Engineer: The target is tRNA (cytidine(56)-2'-O)-methyltransferase, with this sequence: MIKVLRLGHRRGRDDRISTHVGLTARQWGADEIVYSGEKDDKILESQRDIIDRWGGDIEIRYTEDWKSEIRNFEGLKVHLTMYGEKIGEKIEDLNRELEEDLLVVVGAEKVPRWVYTHVDYNISVGNQPHSEIAALAVFLDRIQGSGIKEEFEGAGIEVRPSEDRKLTEKK

The starting minibinder is: SQEERKQYYKQQIRILVAQLEEAKRRGASKEVTQKLVAQLRMFLELLLKALDEAPDDDLEGEEGDDLVRVTMDAKNIMRQFRQ

Here is the predicted structure of the unmutated complex.
Amino acid sequence: MIKVLRLGHRRGRDDRISTHVGLTARQWGADEIVYSGEKDDKILESQRDIIDRWGGDIEIRYTEDWKSEIRNFEGLKVHLTMYGEKIGEKIEDLNRELEEDLLVVVGAEKVPRWVYTHVDYNISVGNQPHSEIAALAVFLDRIQGSGIKEEFEGAGIEVRPSEDRKLTEKK
Amino acid sequence: SQEERKQYYKQQIRILVAQLEEAKRRGASKEVTQKLVAQLRMFLELLLKALDEAPDDDLEGEEGDDLVRVTMDAKNIMRQFRQ
Repeated sequence: MIKVLRLGHRRGRDDRISTHVGLTARQWGADEIVYSGEKDDKILESQRDIIDRWGGDIEIRYTEDWKSEIRNFEGLKVHLTMYGEKIGEKIEDLNRELEEDLLVVVGAEKVPRWVYTHVDYNISVGNQPHSEIAALAVFLDRIQGSGIKEEFEGAGIEVRPSEDRKLTEKK
Repeated sequence: SQEERKQYYKQQIRILVAQLEEAKRRGASKEVTQKLVAQLRMFLELLLKALDEAPDDDLEGEEGDDLVRVTMDAKNIMRQFRQ
């Protein structure tokens, strides 16, 4: 099971970033995306609209108690942060330790130190400022048991890959 | 007190990390290192529980930085002995 926890969502300021964290989690086969910070029904509705039209079964939640999500998770806990240890140096250790259940924590720039102390690894995808979306995608693509998901059940629309045009099929 | 327990756990962790670093340098037996790792894991768990039981403990300032360093040092050295 793969759970993604997005910390520190801010209404109006993070709408696009938080939405795309959820879309990225979905595309790489996460089982659940959990938002924390400011409650934002628009983000939750956006994710559900994507699932209704494009398929898949990722569970979408909001929590006021993000510490419990980390504390009570039984499995490998990874926090993605530009201040962390380099993914290239740690990915083999992570894959060796990963049994079945993975929690990936992503957050805004000012993540509480509590997160650093309560995860198993703090991992950087590059040590320069960039996007948690990119960090999440790269991390999920390298960790075993995850990768680009190819089949989305219940899709009302499906892209047909093409060399030279935009093709979709309604289902 | 809870602060006295927190400081005690931190100090035990520092001692055990140093002992494990020396054991690694000297190639100490697996029996010796496994005992040290078990003790380190116990104190790390006690420290993390103490931090989690404090409501609104934000780990601020130099004390917070020290706590992060201590916990990460413990985790890093334990990983070096994982087999």

Analyst: All structures and binding effects here are model predictions, so experiments might show something different.

Engineer: What does M72L+R79N do to the starting design?

Analyst: It is predicted to be harmful. Both positions lie in the binder's third helix. M72 only grazes the target's Y116 and N122, while R79 hydrogen-bonds to the backbone of the target's D120 and rests against Y121. The variant has no reliable placement on the target. Asparagine may be too short to replace arginine, but the two mutations share the blame, so I can't single one out. The starting design stays.

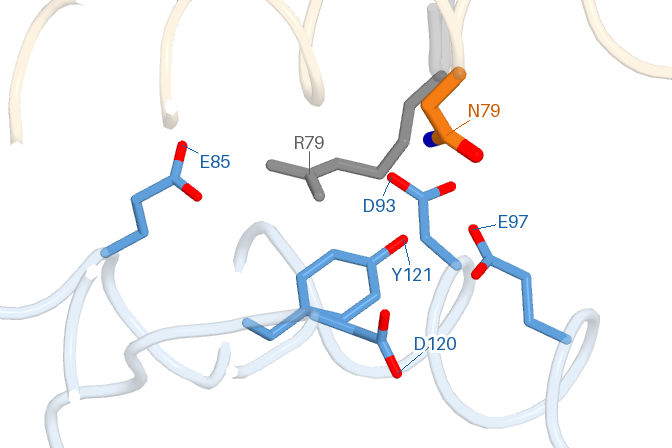
R79N near the target's E97, D120 and Y121, with the old side chain in gray, the new one in orange and target residues in blue. In every panel, a dashed line is a polar contact in that particular model; the text follows the consensus of the predictions, so the two can differ.

Engineer: And R79W on its own?

Analyst: This is expected to reduce affinity, so it is dropped. Again the binding mode becomes uncertain. Tryptophan offers a broad surface for the target's Y121, but lacks arginine's charge and flexible reach toward the D120 backbone. I infer that bulk alone isn't enough here.

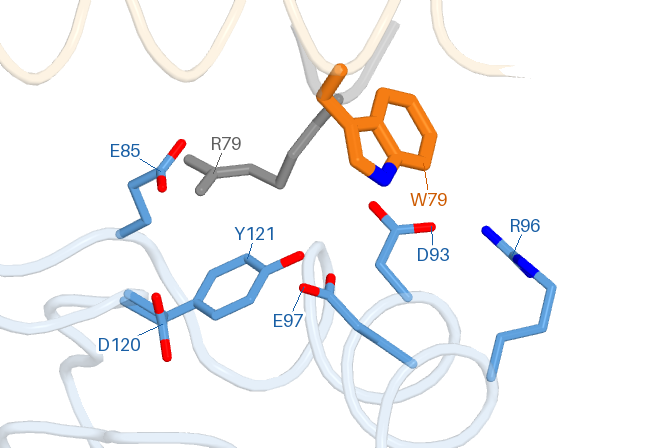
R79W with the target's E97, D120 and Y121 among the surrounding residues.

Engineer: How about L48Q+N76A?

Analyst: The pair is predicted to be harmless, with no gain that would earn it a place. L48, in the binder's second helix, lies against the target's T117 and H118 and hydrogen-bonds to H118 through its own backbone. Glutamine keeps that bond and trades the nonpolar contact for a hydrogen bond to the T117 backbone, perhaps an even exchange. In the third helix, alanine gives up only N76's faint contact with the target's E85.

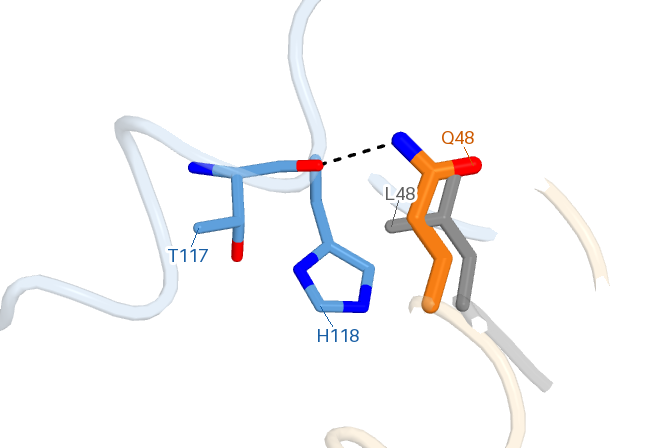
L48Q beside the target's T117 and H118.

Engineer: What happens with F43Y+K75R?

Analyst: That variant is predicted to be helpful and becomes the best design so far. Position 43, in the second helix, has no lasting target contact with either ring. In the third helix, R75 keeps lysine's hydrogen bonds to the backbone of the target's T117 and V119, and also leans against D120. Nearby, the binder's R79 gains a salt bridge to the target's E97 and a hydrogen bond to Y121. Arginine's broad, flat tip suits exposed backbone carbonyls, making K75R the likelier cause, though it isn't tested alone.

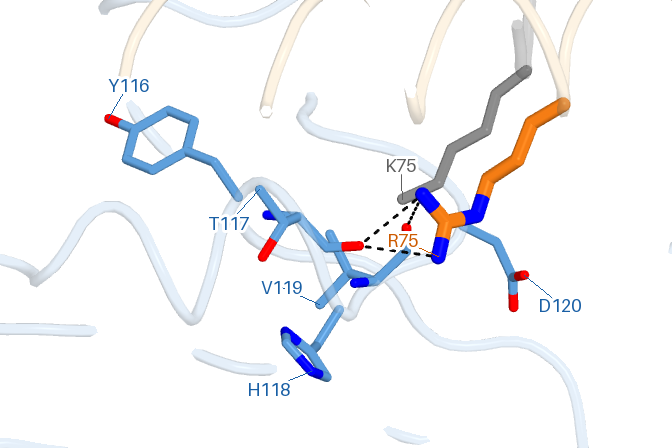
K75R alongside the target's stretch from Y116 to D120.

Engineer: Building on that, what about L48Y+E60T?

Analyst: It is expected to reduce affinity sharply, and neither mutation is kept. The binder no longer settles into a trustworthy position. Tyrosine may be too bulky where leucine meets the target's T117 and H118. However, threonine also removes a negative charge from the binder's loop, where E60 brushes the target's R113, so either could matter.

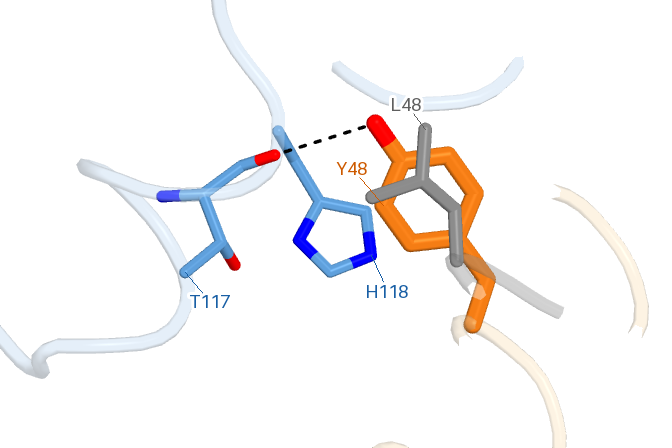
L48Y next to the target's T117 and H118.

Engineer: Does S1G change anything?

Analyst: It is predicted to be harmless, but no better, so serine stays. Neither residue makes steady contact with the target from this end of the binder.

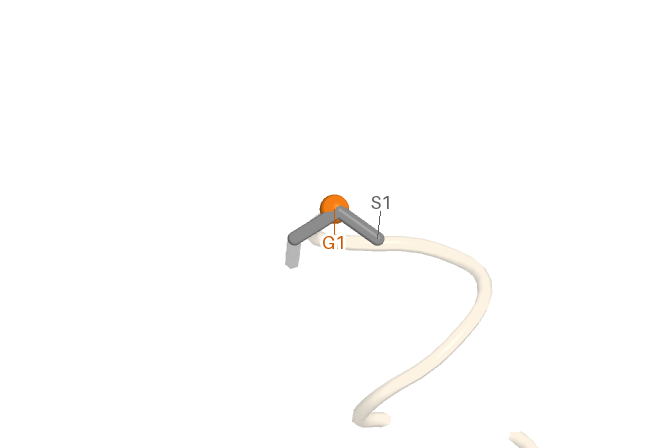
S1G, with no target residue close enough to be drawn.

Engineer: What about L48F+E60Y?

Analyst: The prediction is that it is very harmful, and the best design so far stands. L48's fit against the target's T117 and H118 and E60's light touch on R113 give way to an uncertain arrangement. Since glutamine is tolerated at 48, the trouble could be a rigid ring there rather than the loss of leucine. But each aromatic variant also removes E60, so that remains an inference.

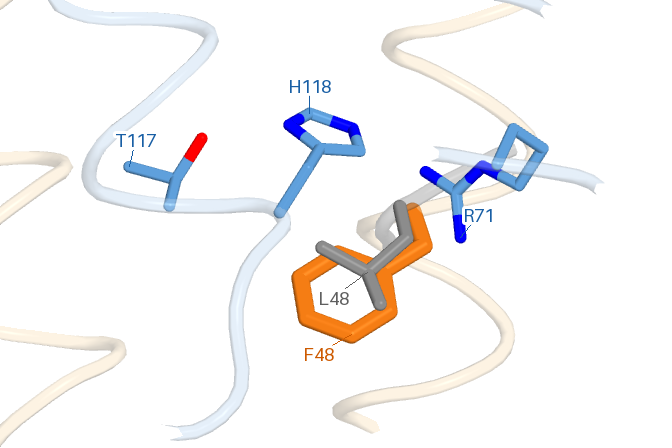
L48F near the target's R71, T117 and H118.

Engineer: And L67R?

Analyst: A large drop in affinity is expected, so leucine stays. The binder's L67, in the third helix, only skims the target's T117, yet with arginine there is no dependable model of the complex. So slight a contact doesn't explain the loss. Leucine may help hold the binder's helices together, a job that a charged side chain does poorly.

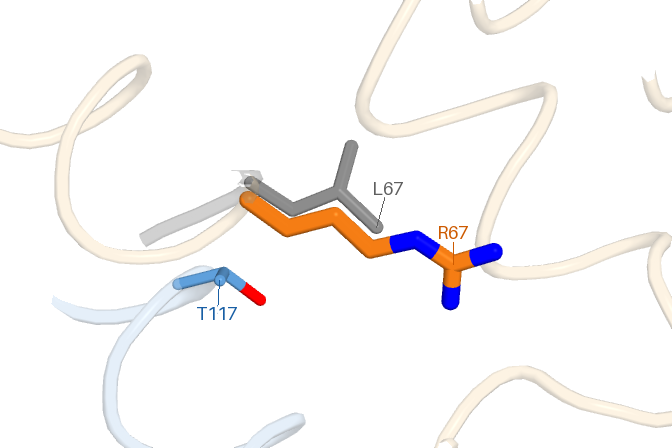
L67R beside the target's T117.

Engineer: How does D56S+L67V fare?

Analyst: It is predicted to be harmful and is set aside. D56, in the binder's loop, forms a salt bridge with the target's K67, whereas serine merely grazes that lysine and P112. Valine at the binder's position 67 keeps the faint contact with the target's T117. The lost charge pair is the visible explanation, though valine is smaller than leucine and less suited to helices, which could contribute.

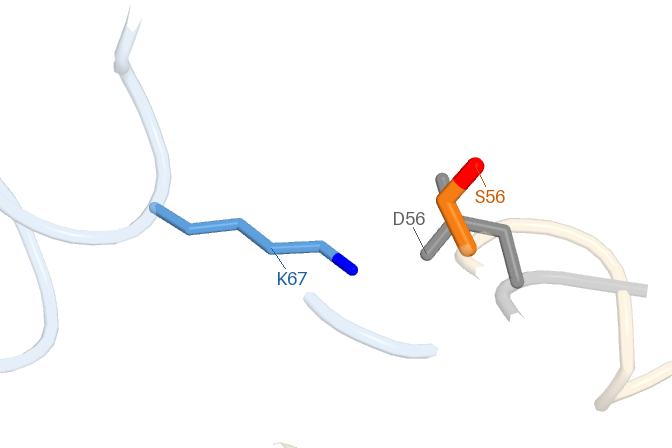
D56S near the target's K67.

Engineer: What does E3Q do?

Analyst: Affinity is expected to stay about the same, and this variant isn't adopted. The position is in the binder's first helix, where neither glutamate nor glutamine engages the target.

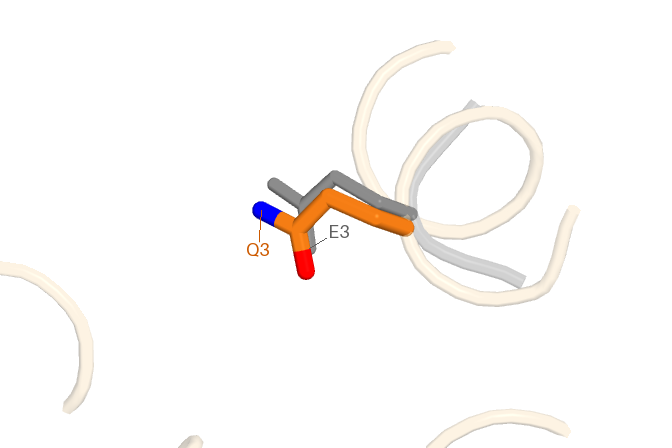
E3Q, with no target residue near enough to show.

Engineer: And R26S?

Analyst: It is predicted to be harmless, and the best design so far is unchanged. This first-helix position makes no steady target contact before or after. Elsewhere, the binder's R82 gains close contact with the target's E97, without an apparent benefit.

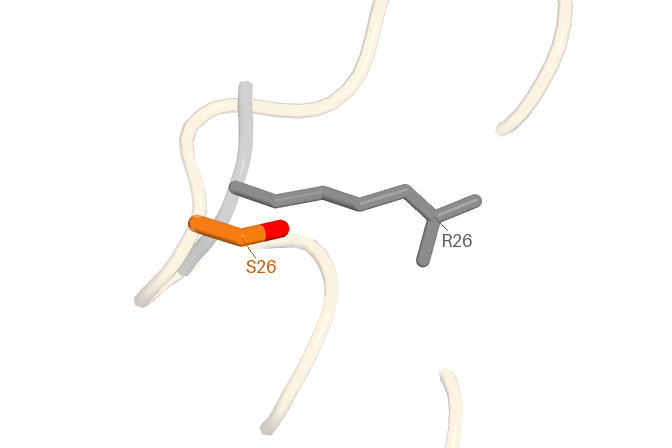
R26S, with no target residue within drawing range.

Engineer: What about E3Q+A54M+M72Q?

Analyst: This combination is expected to enhance affinity greatly, and all three mutations enter the best design so far. M72 sits loosely near the target's Y116, V119, D120 and N122, while glutamine hydrogen-bonds to the backbone of Y116 and V119. Its amide can both donate and accept hydrogen bonds, which suits exposed backbone. The binder's L59 loses contact with the target's R113, evidently an affordable cost.

Engineer: Can the gain be assigned to one mutation?

Analyst: Not firmly. M72Q is the leading candidate, because positions 3 and 54 don't engage the target and E3Q alone makes little difference. Still, A54M could influence the shape of the binder's loop.

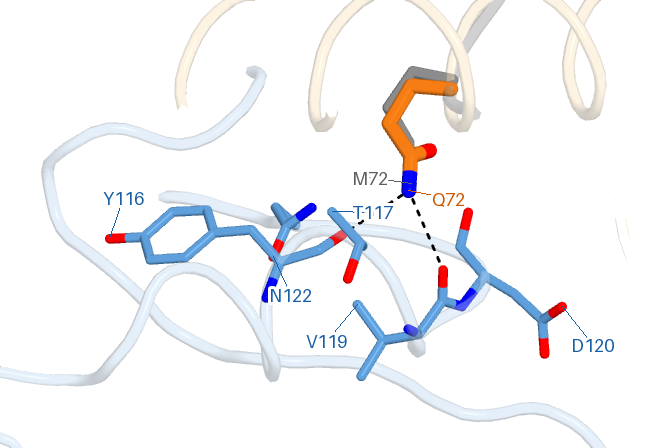
M72Q among the target's Y116, T117, V119, D120 and N122.

Engineer: From there, what does D52E do?

Analyst: It is predicted to be very harmful, so aspartate stays. D52, in the binder's second helix, nestles against the target's R71 and W114, forms a salt bridge with R71, and hydrogen-bonds to W114 and H118. Glutamate keeps the close contact and the salt bridge but loses the hydrogen bonds. Its extra methylene probably pushes the carboxylate out of position, so the same charge is not sufficient.

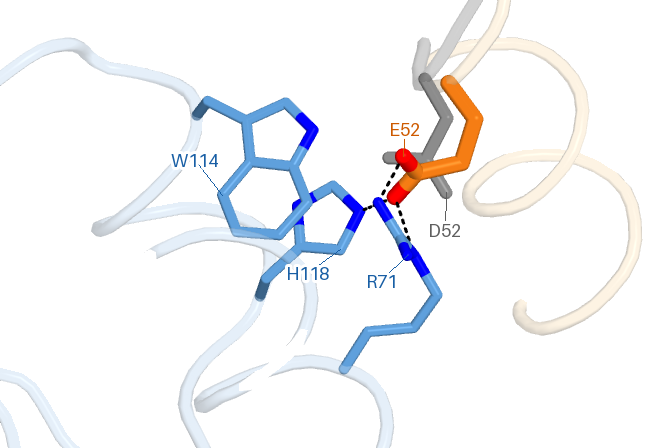
D52E with the target's R71, W114 and H118.

Engineer: How about D57S?

Analyst: This one is expected to enhance affinity, and it joins the best design so far. Neither residue at this position in the binder's loop makes steady contact with the target, so the contacts don't explain the gain. Removing a charge from a very acidic loop might help it settle, but that is conjecture.

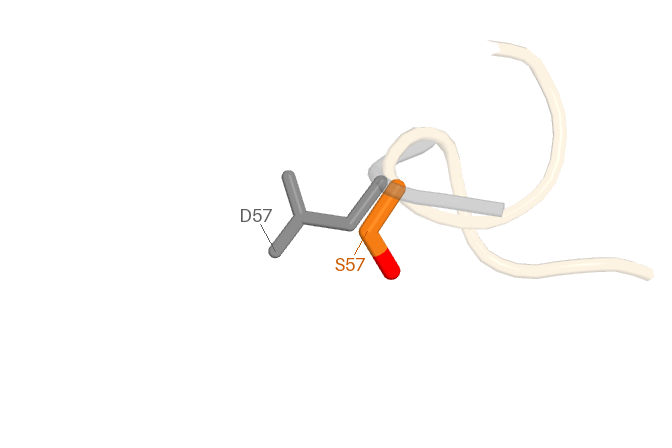
D57S, with no target residue close enough to appear.

Engineer: And V68M+R79F?

Analyst: The pair is predicted to be strongly harmful and isn't kept. V68, in the binder's third helix, fits against the target's R113, Y116 and T117. R79 pairs with the target's E97, hydrogen-bonds to Y121 and the D120 backbone, and lies against Y121. With the mutations, the binder's placement becomes unreliable. Phenylalanine can't make those polar interactions, consistent with the other replacements of R79, and methionine may crowd valine's spot. Their separate effects are unknown.

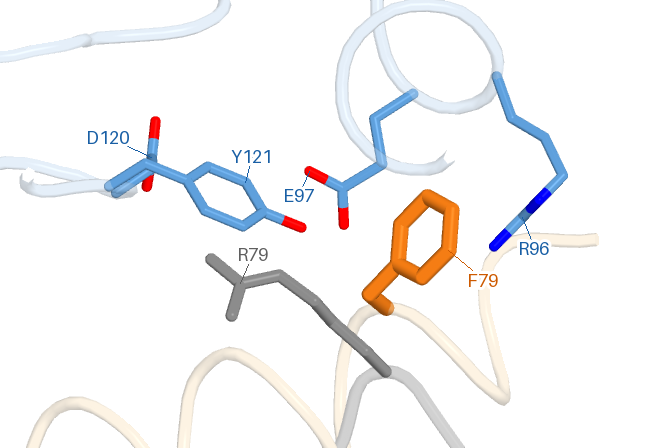
R79F near the target's R96, E97, D120 and Y121.

Engineer: Which design is best overall?

Analyst: The one carrying E3Q+F43Y+A54M+D57S+M72Q+K75R. It is predicted to bind far better than the start, with a confidently modelled interface. Its sequence is: SQQERKQYYKQQIRILVAQLEEAKRRGASKEVTQKLVAQLRMYLELLLKALDEMPDSDLEGEEGDDLVRVTQDARNIMRQFRQ

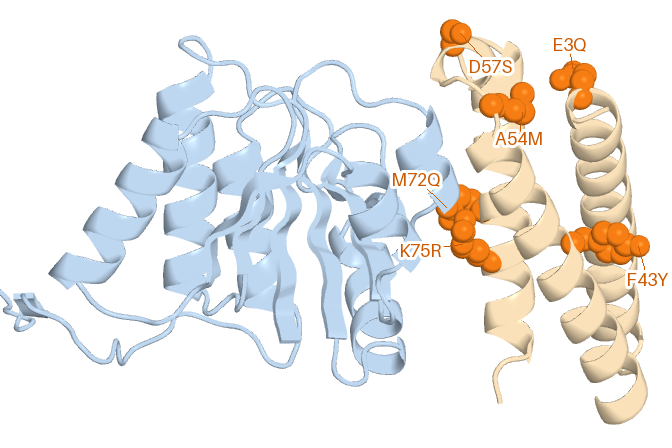
The whole final complex, with the target in pale blue, the binder in pale orange and side chains that differ from the start as orange spheres.

Engineer: What does this target want from a binder?

Analyst: The predictions favor compact nonpolar side chains surrounded by well-placed polar ones. The binder's L48, L51, V68 and T71 cover the target's T117 and its neighbors, while L59 rests on W114. Glutamine at 72 and arginine at 75 supply hydrogen bonds to the target's backbone at Y116, T117 and V119.

They also favor matching charges. The binder's D52 meets the target's R71, with the right length to bond to W114 and H118 as well. D56 pairs with the target's K67, and E60 and D65 with R113. The binder's R79 and R82 face the target's E97, with R79 also engaging D120 and Y121.

The clearest things to avoid are lengthening D52, putting arginine at the binder's 67 and replacing R79. Aromatic rings at 48, methionine at 68 and removing the acids at 56 or 60 also look unfavorable, though that evidence comes only from paired mutations.